# Side-chain changes in a minibinder against a plasmid stabilization protein

The target is a plasmid stabilization protein from Bacteroidota.

Target sequence: MSFQIRFEQGSLLDFQEGMKYYDSISNELAERFHADFWDTIDKIKSNPLHYQKRYRNIRIVFTENFPFGVHYFIENEMIYVLRVLHTKRFFKT

Starting binder: LEWLRELSEREGFSYRIYDPRNPEDLEEIRRRFPEFYEELLKSKEPFALQKVNDKGEQDLILAAPDGKVYAFTGKNPAKMALAALRLLQ

All structures and binding outcomes here are computed predictions, not measurements.

## E39K+K51Q

Should E39K+K51Q be adopted, the target is predicted to be held far more weakly than by the starting design, which remains the current lead. Binder Glu39, in helix 3, forms a salt bridge with target Arg6, while binder Lys51, in strand 2, lies against target Gln4. The variant has no reliable pose. Lysine at 39 may repel the arginine, but neither change is tested alone.

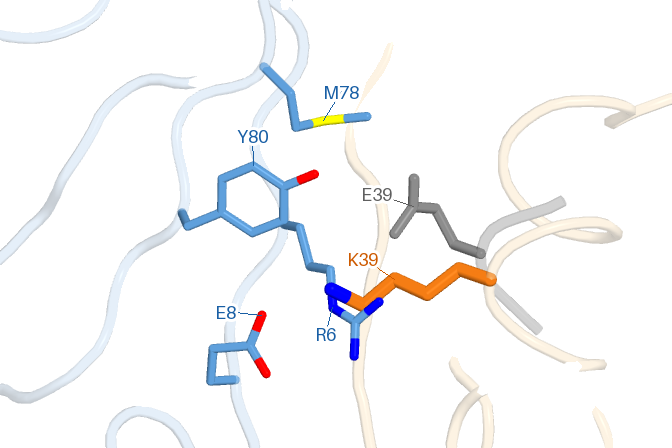
E39K overlaid on the lead's pose near target Arg6 and Met78, with the old side chain gray, the new one orange and target residues blue. Each close-up shows one of several predicted models, with close polar atoms joined by dashes; only those that persist from model to model count as bonds in the text.

## E35D+F47M

With E35D+F47M in place, the binder is expected to fall far short of the current lead. Binder Glu35 rests against target Gln4, and binder Phe47 against target Arg6. The variant cannot be placed with confidence; shortening the acid, removing the ring or both could be responsible.

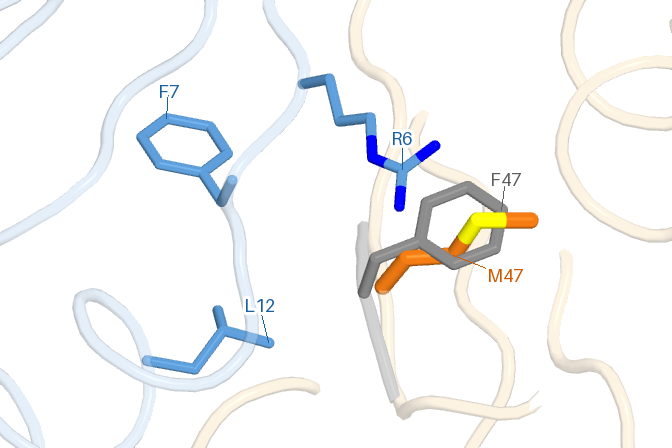
F47M overlaid on the lead's pose near target Arg6, Phe7 and Leu12.

## F47N

Evaluating F47N suggests far poorer predicted binding. This isolates binder Phe47, in strand 2, and yields no dependable pose. A broad aromatic face probably supports target Arg6 in a way that a small amide cannot.

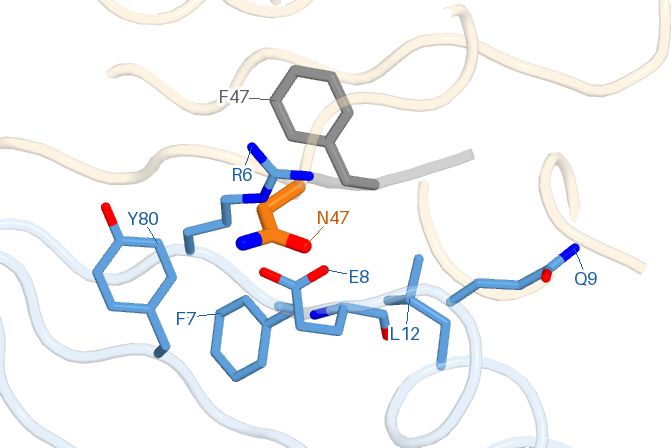
F47N overlaid on the lead's pose near target Arg6 and Phe7.

## A48P

In this model, A48P appears to leave the binder far worse at binding. Binder Ala48 makes a backbone hydrogen bond with target Phe7, helping pair the two proteins' strands. Proline lacks an amide hydrogen and constrains the backbone, so it plausibly disrupts that pairing, although no trustworthy pose confirms this.

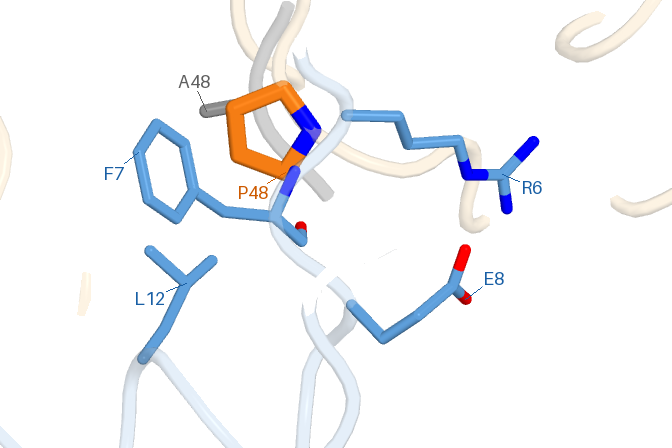
A48P overlaid on the lead's pose near target Phe7 and Leu12.

## A81S

The modelled complex bearing A81S is likely far tighter, and this variant becomes the current lead. Binder Ala81, in helix 4, sits against target Trp38. Serine keeps that contact and adds hydrogen bonds to target His34 and Trp38, though binder Ala78 no longer packs against His34. The hydroxyl seems to satisfy polar ring atoms while adding little bulk.

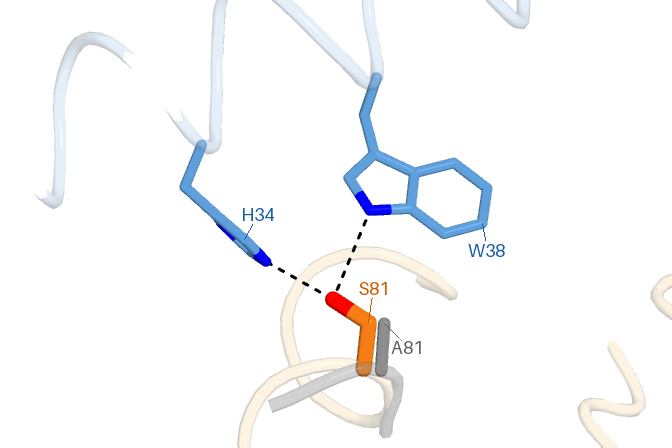
A81S beside target His34 and Trp38.

## E39W+L49R

Should E39W+L49R be adopted, a far weaker hold on the target is expected. Binder Glu39 pairs with target Arg6, and binder Leu49 touches target Arg6 and Met78. No convincing pose emerges, but removing an acid and adding a positive charge beside an arginine is plausibly unfavorable.

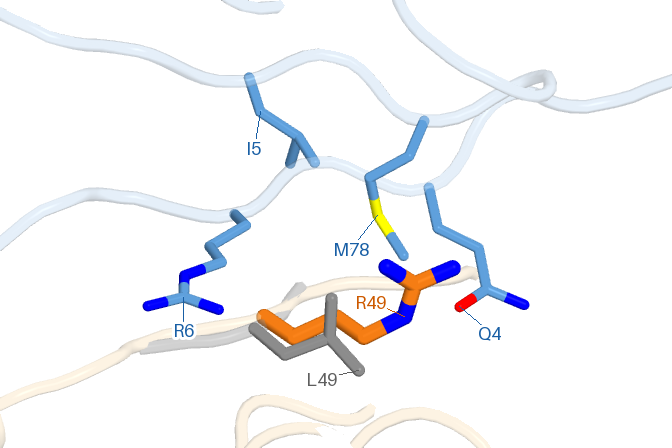
L49R overlaid on the lead's pose near target Gln4, Arg6 and Met78.

## Q89M

With Q89M in place, the binder is predicted to underperform the current lead. Its terminal Gln89 only grazes target Gln16 and Lys20, whereas methionine settles against Lys20. That added packing does not explain the decline.

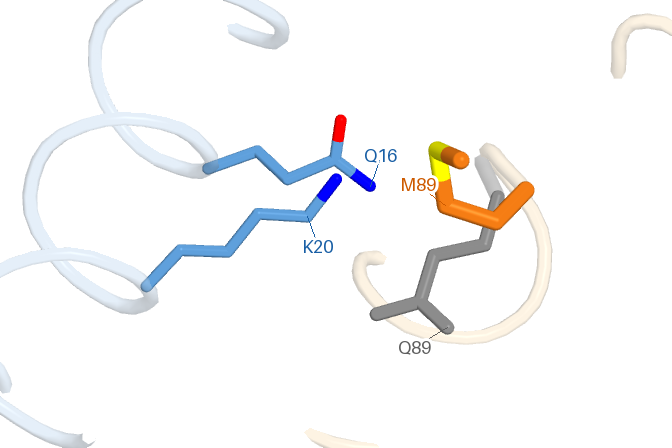
Q89M beside target Gln16 and Lys20.

## Q58Y

The calculation for Q58Y suggests poorer binding. At binder position 58, in strand 3, both glutamine and tyrosine merely brush target Lys45. The cost may be indirect: binder Gln50 loses its hydrogen bond to that lysine, and binder Glu39 its packing against target Arg6.

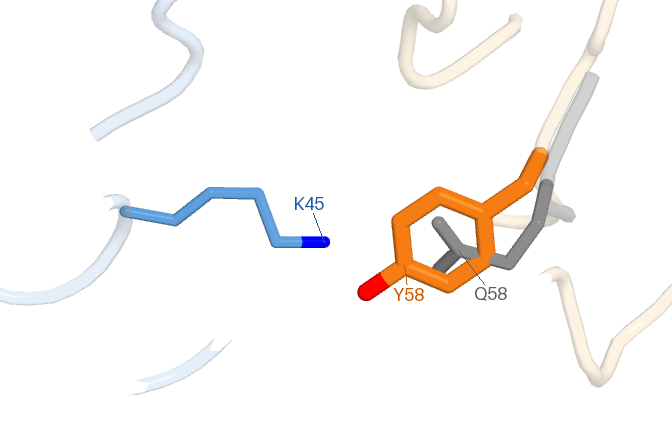
Q58Y beside target Lys45.

## A78W

In this model, A78W appears to make the binder worse at binding. Binder Ala78, in helix 4, touches target Trp38 and hydrogen-bonds through its backbone to target His34. Tryptophan keeps both contacts and adds packing against His34, while binder Ala48 gains contact with target Leu12. These gains leave the decline unexplained.

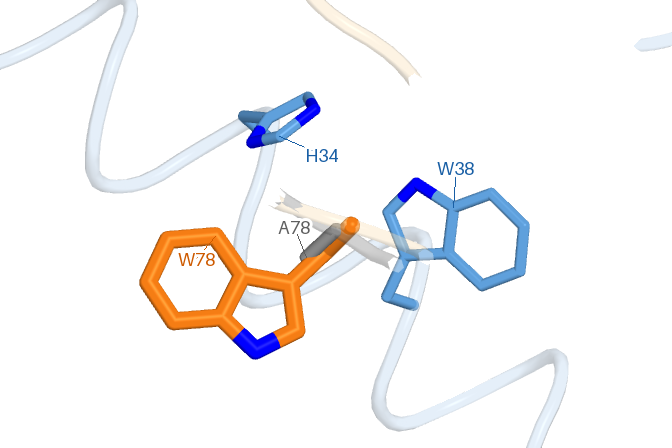
A78W beside target His34 and Trp38.

## A78M+S81V

The predicted complex bearing A78M+S81V is likely looser than the current lead's. Binder Met78 spreads across target His34, Ala35 and Trp38. Binder Val81 contacts target Phe15, His34 and Trp38 but cannot make serine's hydrogen bonds. Their loss is a plausible cost, though the two changes are not separated and contacts also shift around target Arg6 and Gln9.

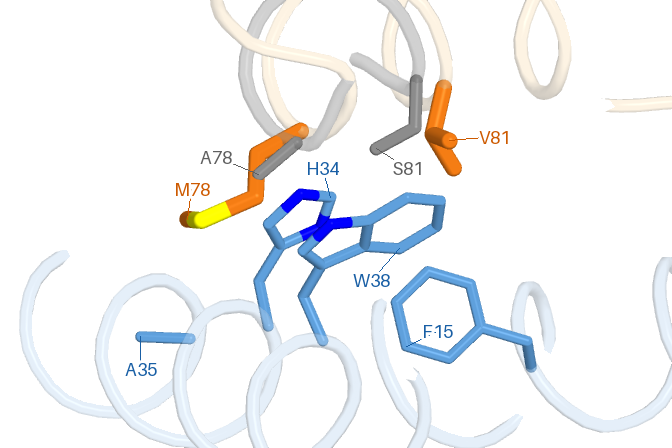
A78M+S81V beside target Phe15, His34, Ala35 and Trp38.

## A78L+L88F

Should A78L+L88F be adopted, the target is predicted to be held about equally tightly, so the current lead stays. Binder Leu78 adds packing against target His34 and Ala35 but loses the backbone hydrogen bond. Binder Phe88, also in helix 4, keeps leucine's contact with target Leu12 and reaches Leu13. Losses at target Arg6, Gln9 and Gln16 may offset the gains.

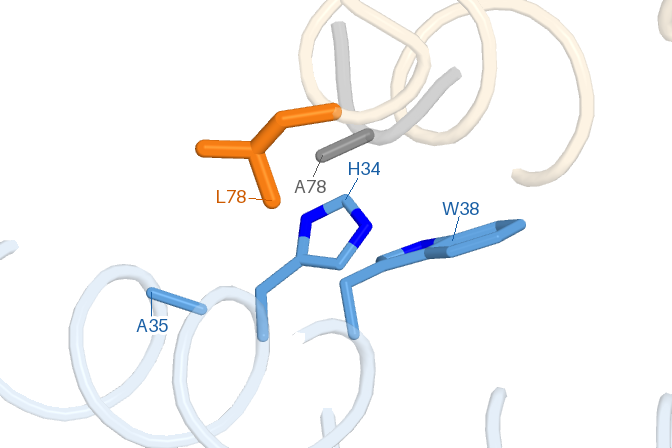
A78L beside target His34, Ala35 and Trp38.

## P46R+A48E

With P46R+A48E in place, predicted binding falls far below the current lead's. Binder Pro46 and Ala48 make backbone hydrogen bonds with target Gln9 and Phe7, respectively, and pack against them. The variant's pose is uncertain. Long, charged side chains may fit poorly here, particularly glutamate beside a nonpolar ring.

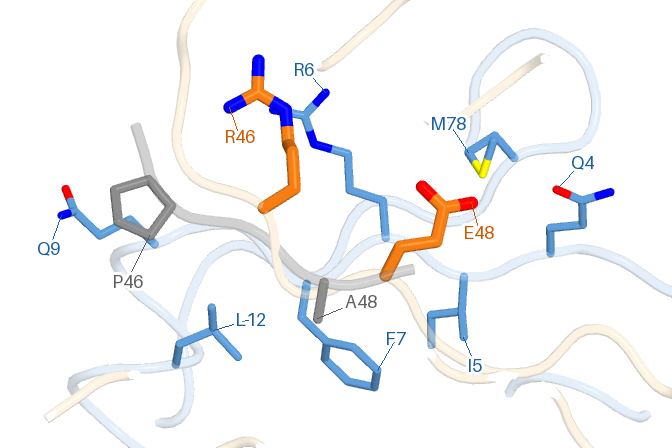
P46R+A48E overlaid on the lead's pose near target Phe7, Gln9 and Leu12.

## E45L+L88Y

Modelling E45L+L88Y suggests poorer binding. Binder Glu45, in a loop, packs against target Gln9 and hydrogen-bonds to it; leucine offers only a backbone bond. Binder Tyr88 still touches target Leu12, but binder Leu85 loses its backbone bond to target Gln16. Either change could carry the cost.

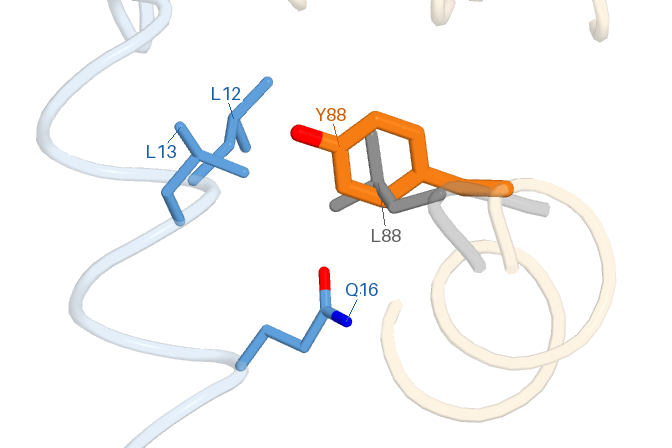
L88Y beside target Leu12, Leu13 and Gln16.

## Q50L

In this model, Q50L appears to improve binding, and it joins A81S in the current lead. Binder Gln50, in strand 2, hydrogen-bonds to target Lys45 and pairs with the backbone of target Ile5. Leucine keeps the pairing and packs against target Ile5 and Trp38, while binder Gln58 takes over the bond to Lys45. The benefit probably comes from adding nonpolar contact without stranding the lysine.

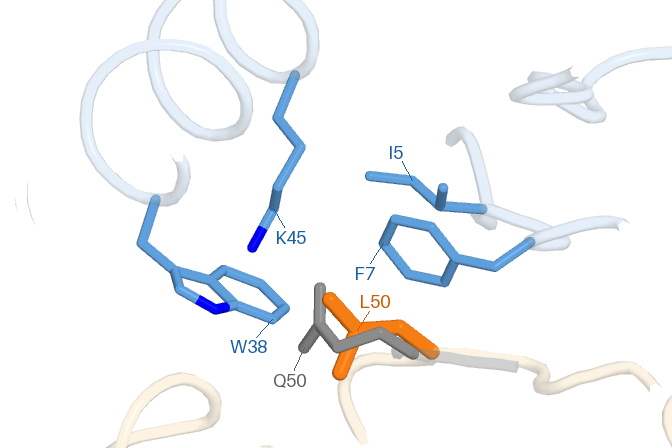
Q50L beside target Ile5, Phe7, Trp38 and Lys45.

## L50Y

The computed complex bearing L50Y is likely far looser than the current lead's. Binder Tyr50 retains leucine's contacts and reaches target Ile41 and Lys45, but binder Gln58 loses its bond to that lysine. The ring may be too bulky for a site that suits leucine.

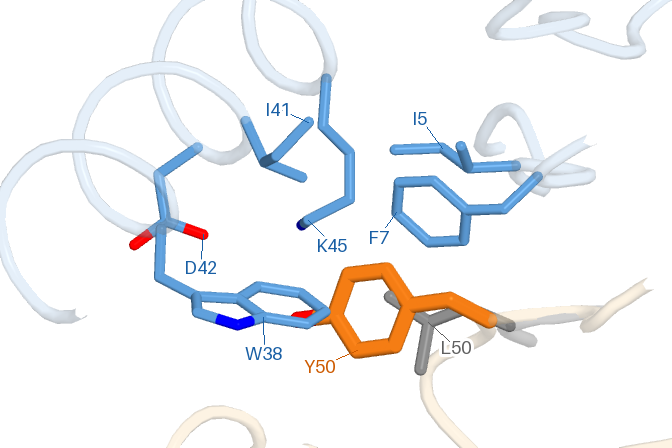
L50Y beside target Ile5, Trp38, Ile41 and Lys45.

## A78I

Should A78I be adopted, the target is expected to be held more weakly. Binder Ile78 touches target His34 and Trp38 but lacks alanine's backbone bond to His34, and binder Gln58 loses its bond to target Lys45. Since tryptophan at 78 keeps the backbone bond and also fares worse, bulk may be the shared problem.

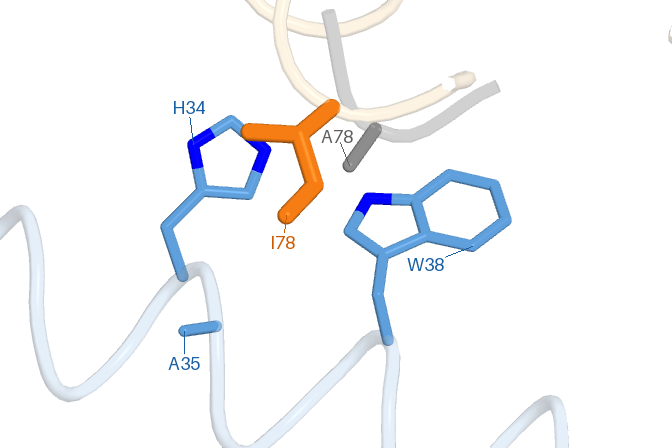
A78I beside target His34, Ala35 and Trp38.

## F47E+L88R

With F47E+L88R in place, the binder is predicted to trail the current lead by a wide margin. Binder Phe47 and Leu88 normally rest against target Arg6 and Leu12. The variant adopts a different pose, with its Glu47 against target Lys20 and its Arg88 in a salt bridge with target Asp23. Charging both nonpolar positions apparently undermines the original arrangement.

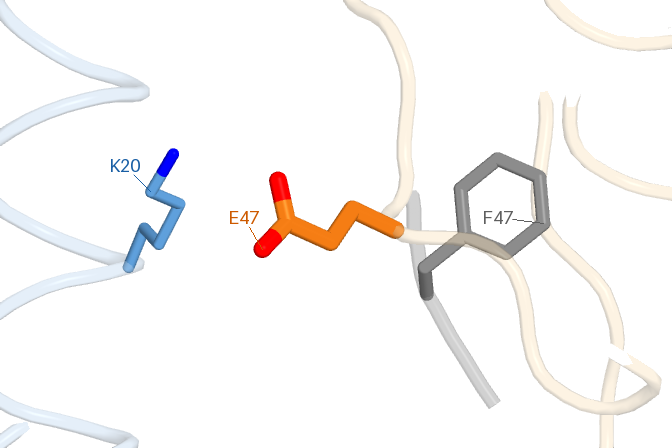
F47E near target Lys20, with the lead overlaid on the variant's pose.

## L49H+A84V

Evaluating L49H+A84V suggests better predicted binding, and both changes enter the current lead. Binder His49 keeps leucine's packing against target Arg6 and Met78 and adds hydrogen bonds to target Gln4 and Arg6. Binder Val84 just reaches target Leu12, where alanine has no steady contact. Nearby, binder Glu35 gains a hydrogen bond to target Gln4, while binder Ser43 loses one to target Arg6. Histidine's polar ring may suit this partly polar patch, but neither change is isolated.

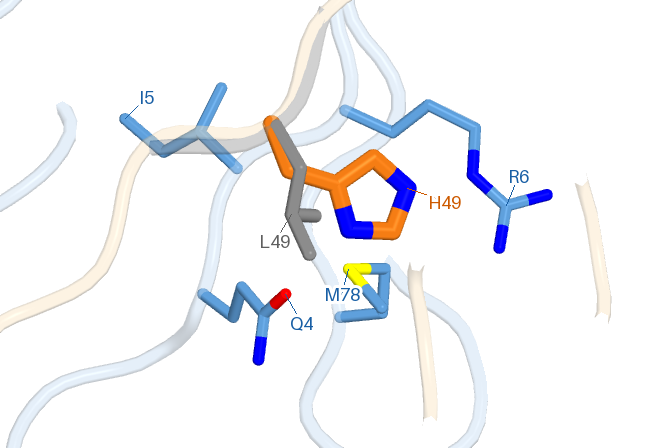
L49H beside target Gln4, Ile5, Arg6 and Met78.

## L49H+Q50L+A81S+A84V

The best design overall carries these four changes. It is predicted to bind far better than the starting design, with a confidently modelled interface.

Final binder: LEWLRELSEREGFSYRIYDPRNPEDLEEIRRRFPEFYEELLKSKEPFAHLKVNDKGEQDLILAAPDGKVYAFTGKNPAKMSLAVLRLLQ

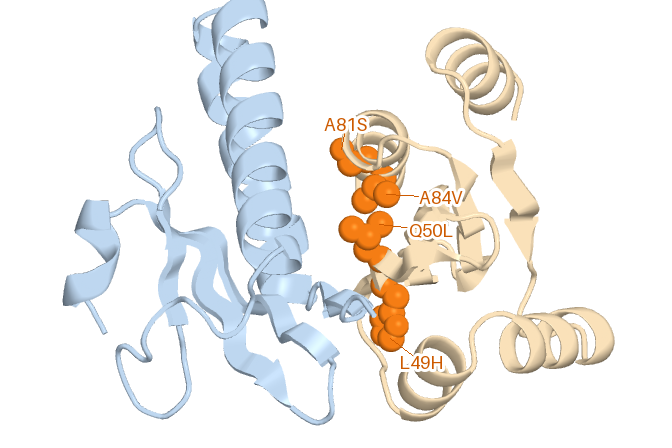
The final complex, with the target pale blue, the binder pale orange and side chains that differ from the start as orange spheres.

## What the target wants from a binder

The predictions favor a binder strand whose positions 48 and 50 pair with the backbone of target Phe7 and Ile5. Alanine suits 48, and a medium-sized nonpolar side chain suits 50. Around target Arg6, they favor an acid at binder position 39 and an aromatic ring at 47. Histidine at 49, which both packs and hydrogen-bonds, is favored together with valine at 84.

On binder helix 4, the preference is for small residues facing target His34 and Trp38: alanine at 78 and, especially, serine at 81. Binder Leu85 and Leu88 supply nonpolar cover for target Phe15, Met19 and Leu12.

The predictions disfavor proline at binder position 48, loss of the ring at 47, tyrosine at 50 or 58, tryptophan or isoleucine at 78, and methionine at 89. Paired changes also caution against new positive charge near target Arg6. Larger side chains often touch more of this target without improving predicted binding.